Biochemist: The target is an HTH luxR-type domain-containing protein from Epilithonimonas: MIFVLKKIRYTEFKINEVMQDVVLSQDVLSVDSYEEIISLARDNSSEFLFRFKEYYPSFIDKLLEIEPKLKTSELTFCAYLKLNFSTKDIATYTFVTPKAVQNRKNRIRKKLSIDSNIDIYVWFNNIK

The starting nanobody is: EVQLVESGGGLVQAGGSLRLSCVASGISDSIDAMAWYRQPPGNERDWVATIYSRKRYYADSVKGRFTVSRDNAKNTLYLQMNSLEPEDTATYYCWDILRDIWGQGTLVTVSS

Folding the sequences together gives this model.
């Protein structure tokens, strides 16, 4: 109980800091929206991308602009990276090994032409 | 529950035109990111066009001849195919990208 309340308060503080910057940029994400997206991802829900797109509408559009042939599974994987899911988390959610996740990261880099010198999470965080 | 049904295929002479439709049913929201693929006889499915928001993307082989569009009020995706060539002969499939749902396909045959 105490950990949940402390986490909620910390998350609200962090979102308020981001809200000032995001109001100048575009995308807005509430605490409740973030929790919903995380829950759908953990459940490997078929609704995940549809809900993710409602909260991050520019993200999927920009990926399809780079590569219009991206598969649903590839868009889902990119969304996990946008949400800063670790290799371990992704392996758990998708029922594969961490090695398989690293191989997917390498394939996504090639498909999106992400320079090998750029941190893949930094690259996805910079998509506006 | 969610289903995509393509229609509008048929036999057409080279140089002719066809308009394909893909009606989405069982959707509580509207269609969004959608694509057309085609499978020529004896070949793999090839990408034709993608539409997301107001942006449209086309394979090089169909640019200038095909136009993808949608009517969100009817949950319907369209493919207008002009200046058809025998190489356009294929089964055409619509695809809901975010839901990963495919239609059953509609056959287009272009005779020379």
């Amino acid at each position: 109980m105490i950990f949940v309340l402390k986490k909620i308060r910390y998350t609200e503080f962090k979102i308020n800091e981001v809200m000032q910057d995001v109001v100048l940029s575009q995308d807005v994400l509430s605490v409740d929206s973030y929790e919903e997206i995380i829950s759908l991802a953990r459940d490997n829900s078929s609704e995940f991308l549809f809900r993710f797109k409602e909260y991050y509408p520019s993200f999927i559009d920009k990926l399809l602009e780079i590569e219009p042939k991206l598969k649903t599974s590839e868009l889902t994987f990119c969304a996990y990276l946008k949400l800063n899911f670790s290799t371990k988390d992704i392996a758990t959610y998708t029922f594969v090994t961490p090695k398989a996740v690293q191989n997917r990261k390498n394939r996504i880099r090639k498909k999106l032409s992400i320079d090998s010198n750029i941190d893949i999470y930094v690259w996805f965080n910079n998509i506006k | 529950e969610v289903q995509l049904v393509e229609s509008g295929g048929g036999l057409v002479q080279a140089g002719g035109s066809l308009r394909l439709s893909c009606v989405a049913s069982g959707i509580s929201d509207s269609i969004d990111a959608m694509a057309w693929y085609r499978q020529p006889p004896g070949n793999e499915r090839d990408w034709v066009a993608t539409i997301y928001s107001r942006k449209r993307y086309y394979a090089d082989s169909v640019k200038g001849r095909f136009t993808v569009s949608r009517d969100n009020a009817k949950n319907t995706l369209y493919l207008q195919m002009n200046s058809l060539e025998p190489e356009d002969t294929a089964t055409y499939y619509c695809w809901d990208i975010l839901r990963d749902i495919w239609g059953q396909g509609t056959l287009v045959t272009v005779s020379s």

How does it sit?

Structural biologist: All structures and outcomes here are computed predictions, not measurements. Numbering is sequential along each chain, not an antibody scheme.

The binder's CDR1 pairs D32 with target K53, while its CDR2 covers target D61, L64 and E65. CDR3 reaches target L49, F50, K71 and T72, and framework W47 rests on the target's P68–K69 loop. Each variant is compared with the best design so far, the parent sequence.

Biochemist: What does D32E/L98Q do?

Structural biologist: Predicted affinity is far lower, with no reliable pose. In the parent sequence, D32 forms a salt bridge with target K53, and CDR3's L98 nestles against target L49, K53 and I60. Polar glutamine probably suits that largely hydrophobic patch poorly.

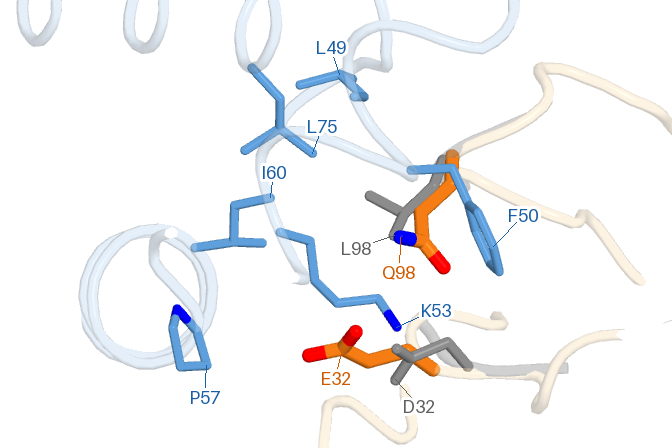
D32E/L98Q overlaid on the parent pose, with old side chains gray, new ones orange and target residues, including L49, K53 and I60, blue. The close-ups each come from a single predicted structure, whose polar contacts are dashed; some don't hold up in repeat predictions, and the text doesn't count them.

Biochemist: And K55R/L98V?

Structural biologist: It ranks far lower and cannot be placed confidently. CDR2's K55 forms salt bridges with target D61 and E65. Arginine keeps that charge but changes shape, while valine shortens the reach of position 98. Either could be responsible.

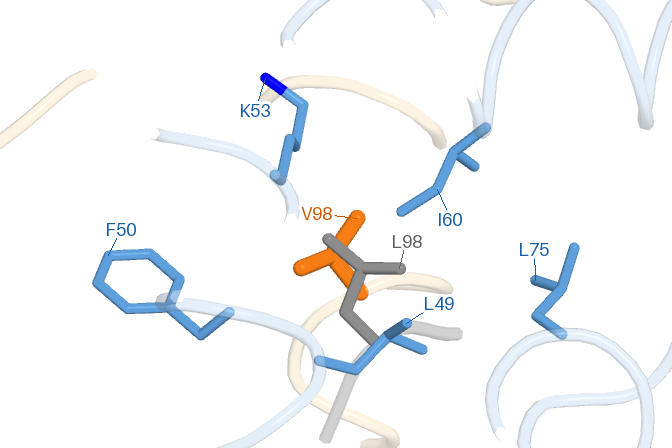
L98V beside target L49, K53 and I60.

Biochemist: What about D29S/Y52F/R99Q?

Structural biologist: The modelled interaction gets much weaker, leaving the pose uncertain. CDR1's D29 and CDR3's R99 originally touch target F50, and CDR2's Y52 lies across target K53, I60, D61 and L64. Charges and a hydroxyl vanish together, so the cause is unresolved.

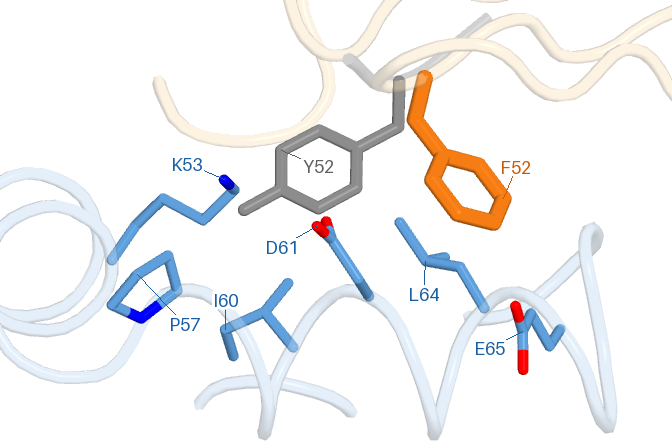
Y52F near target I60, D61 and L64.

Biochemist: How does K55Y/D100E fare?

Structural biologist: It is far inferior by the score, without a dependable pose. Tyrosine cannot reproduce lysine's salt bridges to target D61 and E65, and lengthening CDR3's D100 may disturb its fit against target T72.

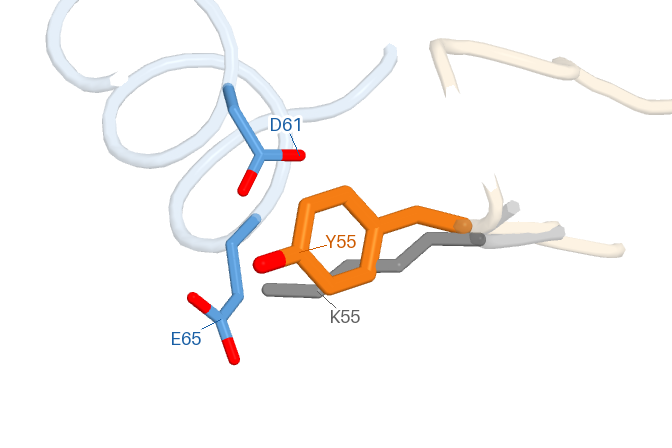
K55Y overlaid on the parent pose, by target D61 and E65.

Biochemist: And D29A/D32E?

Structural biologist: Predicted affinity is essentially unchanged, so the parent sequence stays. Alanine removes a negative charge near target E54 but loses contact with target F50. E32 touches that ring and keeps the salt bridge to target K53, while binder R99 gains one to target E47. Glutamate seems tolerated, which points toward L98Q in the earlier loss.

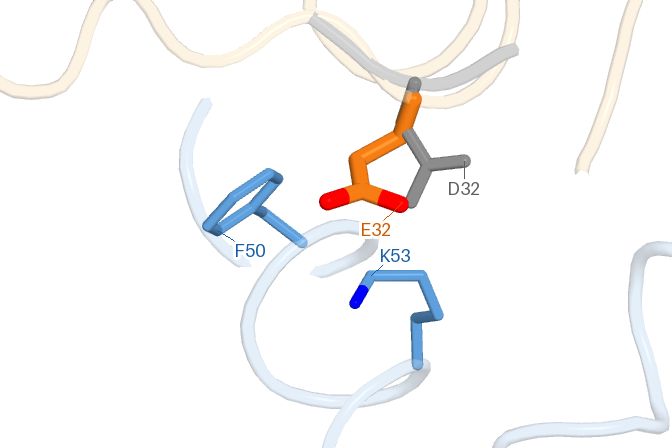
D32E with target F50 and K53.

Biochemist: What happens with D32S/I97Y?

Structural biologist: It ranks much lower, and no convincing pose emerges. Serine lacks the charge to pair with target K53. CDR3's I97 hydrogen-bonds to target T72 through its backbone, which a bulky tyrosine might displace.

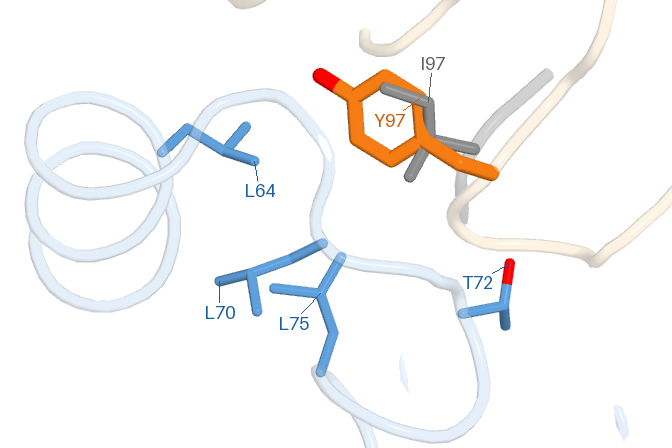
I97Y near target L64 and T72.

Biochemist: And Y52E/K55G?

Structural biologist: Predicted affinity falls sharply, with no trustworthy placement. The replacements remove a ring lying on target L64 and a lysine paired with target D61 and E65. Adding glutamate beside those acids plausibly causes repulsion.

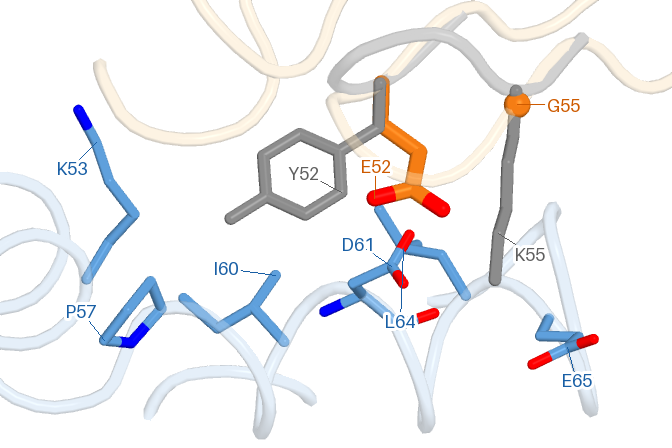
Y52E/K55G overlaid on the parent pose, facing target D61, L64 and E65.

Biochemist: What about D32E/L98H?

Structural biologist: The modelled interaction is much weaker, and its geometry unresolved. Since E32 can preserve the pairing with target K53, suspicion falls on histidine, a polar ring replacing leucine against target L49 and I60.

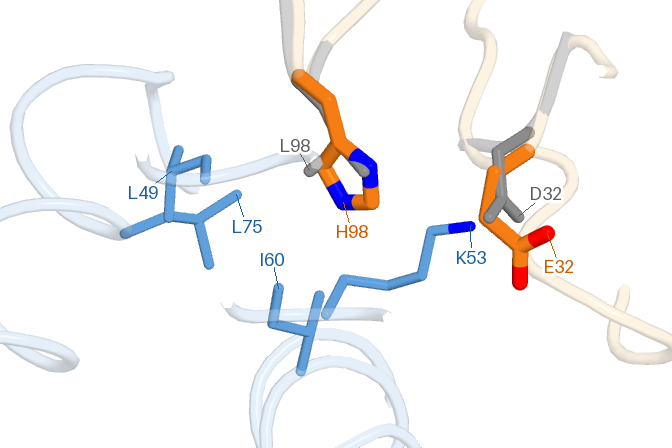
D32E/L98H overlaid on the parent pose, near target L49, K53 and I60.

Biochemist: How does A33S/R54T/Y57K fare?

Structural biologist: It ranks far higher and becomes the parent sequence. In CDR2, Y57 rested on target L64, E65 and P68. Lysine gives up L64 but adds a salt bridge to E65 and a hydrogen bond to its backbone. Binder Y52 also gains a hydrogen bond to E65, leaving target I60.

CDR1's S33 only grazes the target, and position 54 makes no steady contact before or after. Charge pairing by K57 is therefore a plausible explanation, though no variant isolates it.

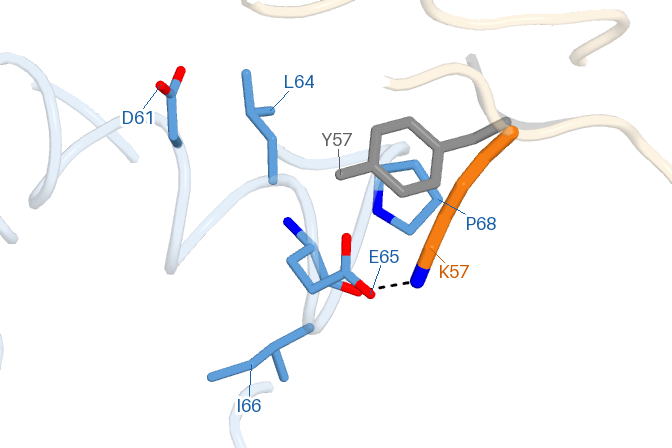
Y57K beside target L64, E65 and P68.

Biochemist: And Y52V/K55A?

Structural biologist: Predicted affinity is higher, and both replacements join the parent sequence. Valine stays against target D61 and L64 but loses tyrosine's hydrogen bond to target E65. Binder K55 by now only brushes E65, whereas alanine sits against it.

Binder T54 gains a hydrogen bond to E65 and I97 reaches L64, although binder D32 approaches the like-charged D61. Smaller side chains may let the loops settle closer.

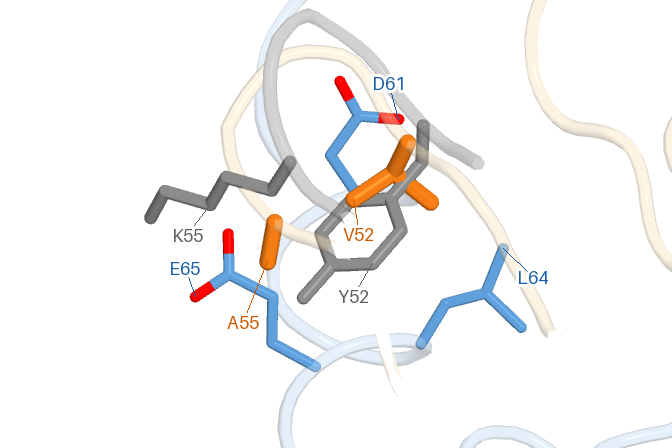
Y52V/K55A with target D61, L64 and E65.

Biochemist: What does I97T/R99Y do?

Structural biologist: It is far inferior by the score and lacks a credible pose. Threonine adds polarity where I97 meets target L64, and tyrosine puts a rigid ring where flexible R99 meets target F50. Either might disrupt CDR3's fit.

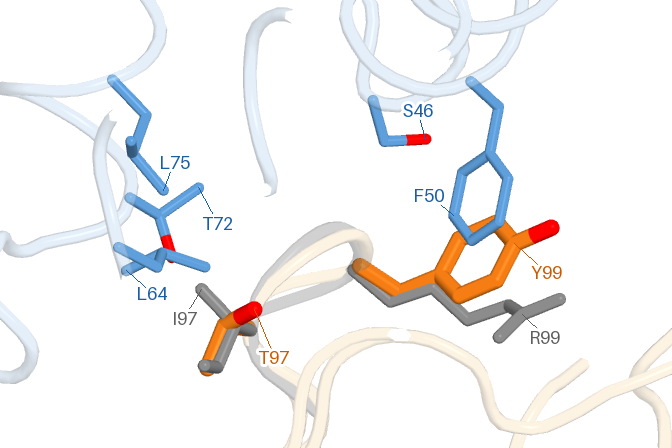
I97T/R99Y overlaid on the parent pose, near target F50, L64 and T72.

Biochemist: And D32N/S53G/D96G?

Structural biologist: The modelled interaction gets weaker. Neutral N32 loses the salt bridge to target K53, and binder T54 loses its hydrogen bond to target E65, although binder R99 pairs with target E47. Binder position 53 still skims target D61, and 96 still has no steady contact. Lost charge pairing may matter, as may loops loosened by glycine.

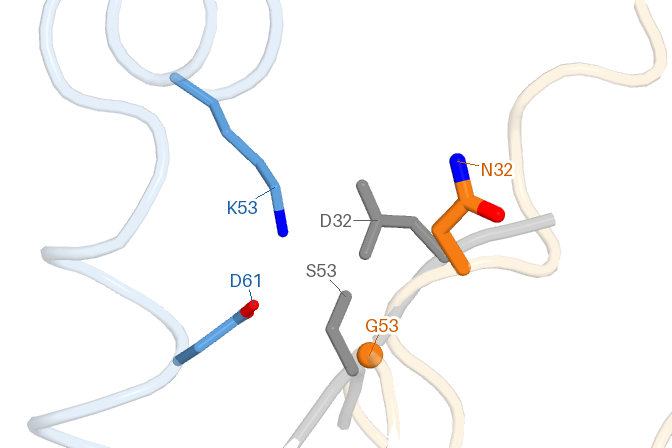
D32N/S53G beside target K53 and D61.

Biochemist: What about A55K/D96I/D100Y?

Structural biologist: It ranks far lower, with no settled pose. Lysine returns beside target E65, isoleucine replaces a CDR3 aspartate with no steady target contact, and tyrosine adds bulk at target T72. Crowding or altered loop shape could explain it.

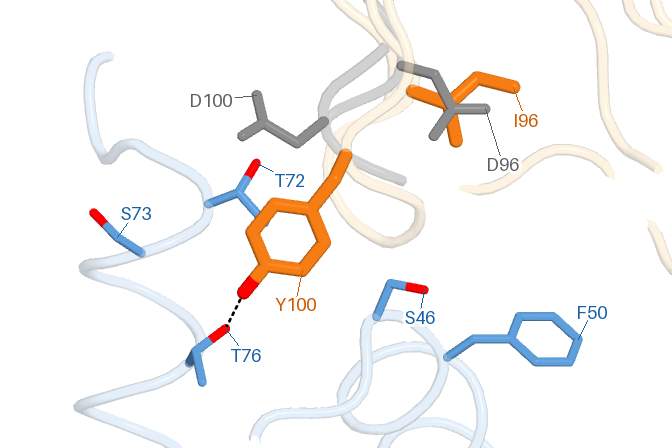
D96I/D100Y with target F50, T72 and S73.

Biochemist: And S53Y/I97V/R99S?

Structural biologist: Predicted affinity is much lower, yet the replaced positions keep their contacts. Y53 grazes target D61, V97 holds target L64 and T72, and S99 touches target F50. Binder D32 does lose its salt bridge to target K53, but the contacts do not fully explain so large a drop.

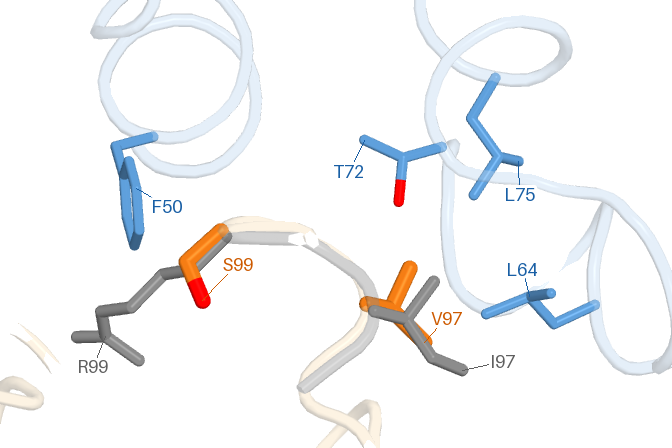
I97V/R99S near target F50, L64 and T72.

Biochemist: How does D32S/I97T/R99K fare?

Structural biologist: It is inferior by the score. Serine gives up the salt bridge to target K53, and lysine only brushes target F50, where arginine rested. T97 keeps its contacts with target L64 and T72, so the other replacements seem likelier causes.

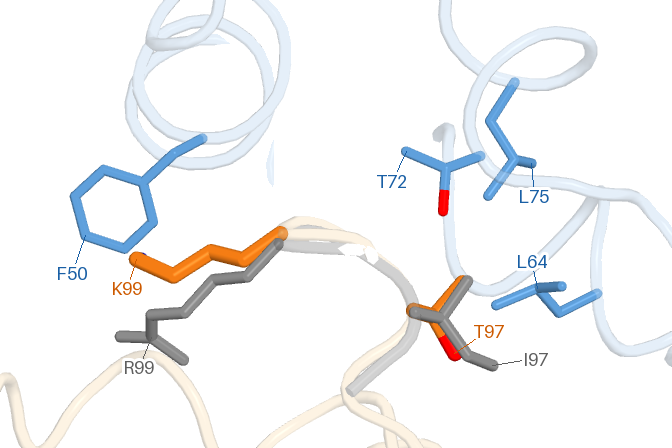
I97T/R99K beside target F50, L64 and T72.

Biochemist: And T54N/I97H/D100Q?

Structural biologist: The modelled interaction gets far weaker, without a reliable pose. The replacements alter the threonine bonded to target E65, the isoleucine against target L64 and the aspartate on target T72. Histidine may fit poorly, but the effects cannot be separated.

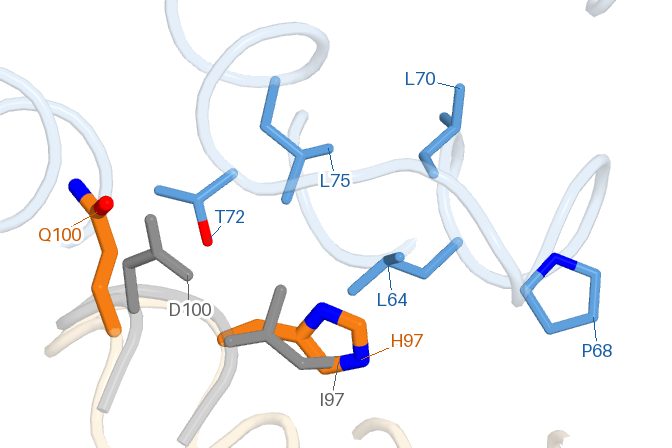
I97H/D100Q near target L64 and T72.

Biochemist: Which design ranks highest overall?

Structural biologist: The one carrying A33S/Y52V/R54T/K55A/Y57K, with predicted affinity far above the start: EVQLVESGGGLVQAGGSLRLSCVASGISDSIDSMAWYRQPPGNERDWVATIVSTARKYADSVKGRFTVSRDNAKNTLYLQMNSLEPEDTATYYCWDILRDIWGQGTLVTVSS

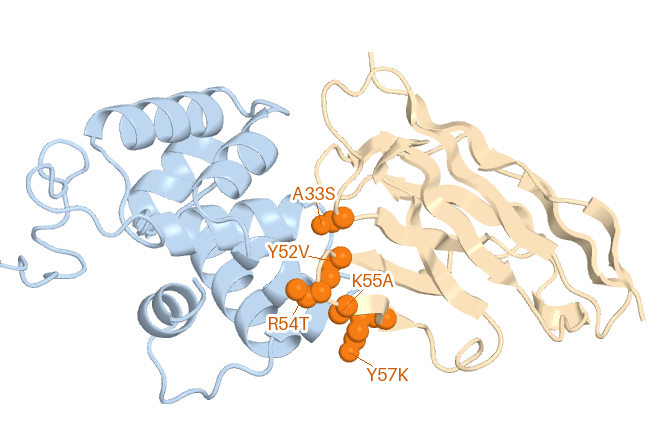
The final complex, with target pale blue, binder pale orange and replaced side chains as orange spheres.

Biochemist: What does this target want from a binder?

Structural biologist: The predictions favor an acid at binder position 32 for target K53, leucine at 98 against target L49 and F50, and isoleucine at 97 on target L64, its backbone bonded to target T72. Binder R99 and D100 rest on F50 and T72. Binder W47 and W95, never varied, cover target P68, K69 and K71.

Facing target D61, L64 and E65, they favor compact V52, T54 and A55 together with K57, although in the final model that lysine retains only its contact with target P68.

They argue against polar residues at 98, rings at 97, a neutral 32 and an acid at 52, with the caution that each is inferred from combined replacements.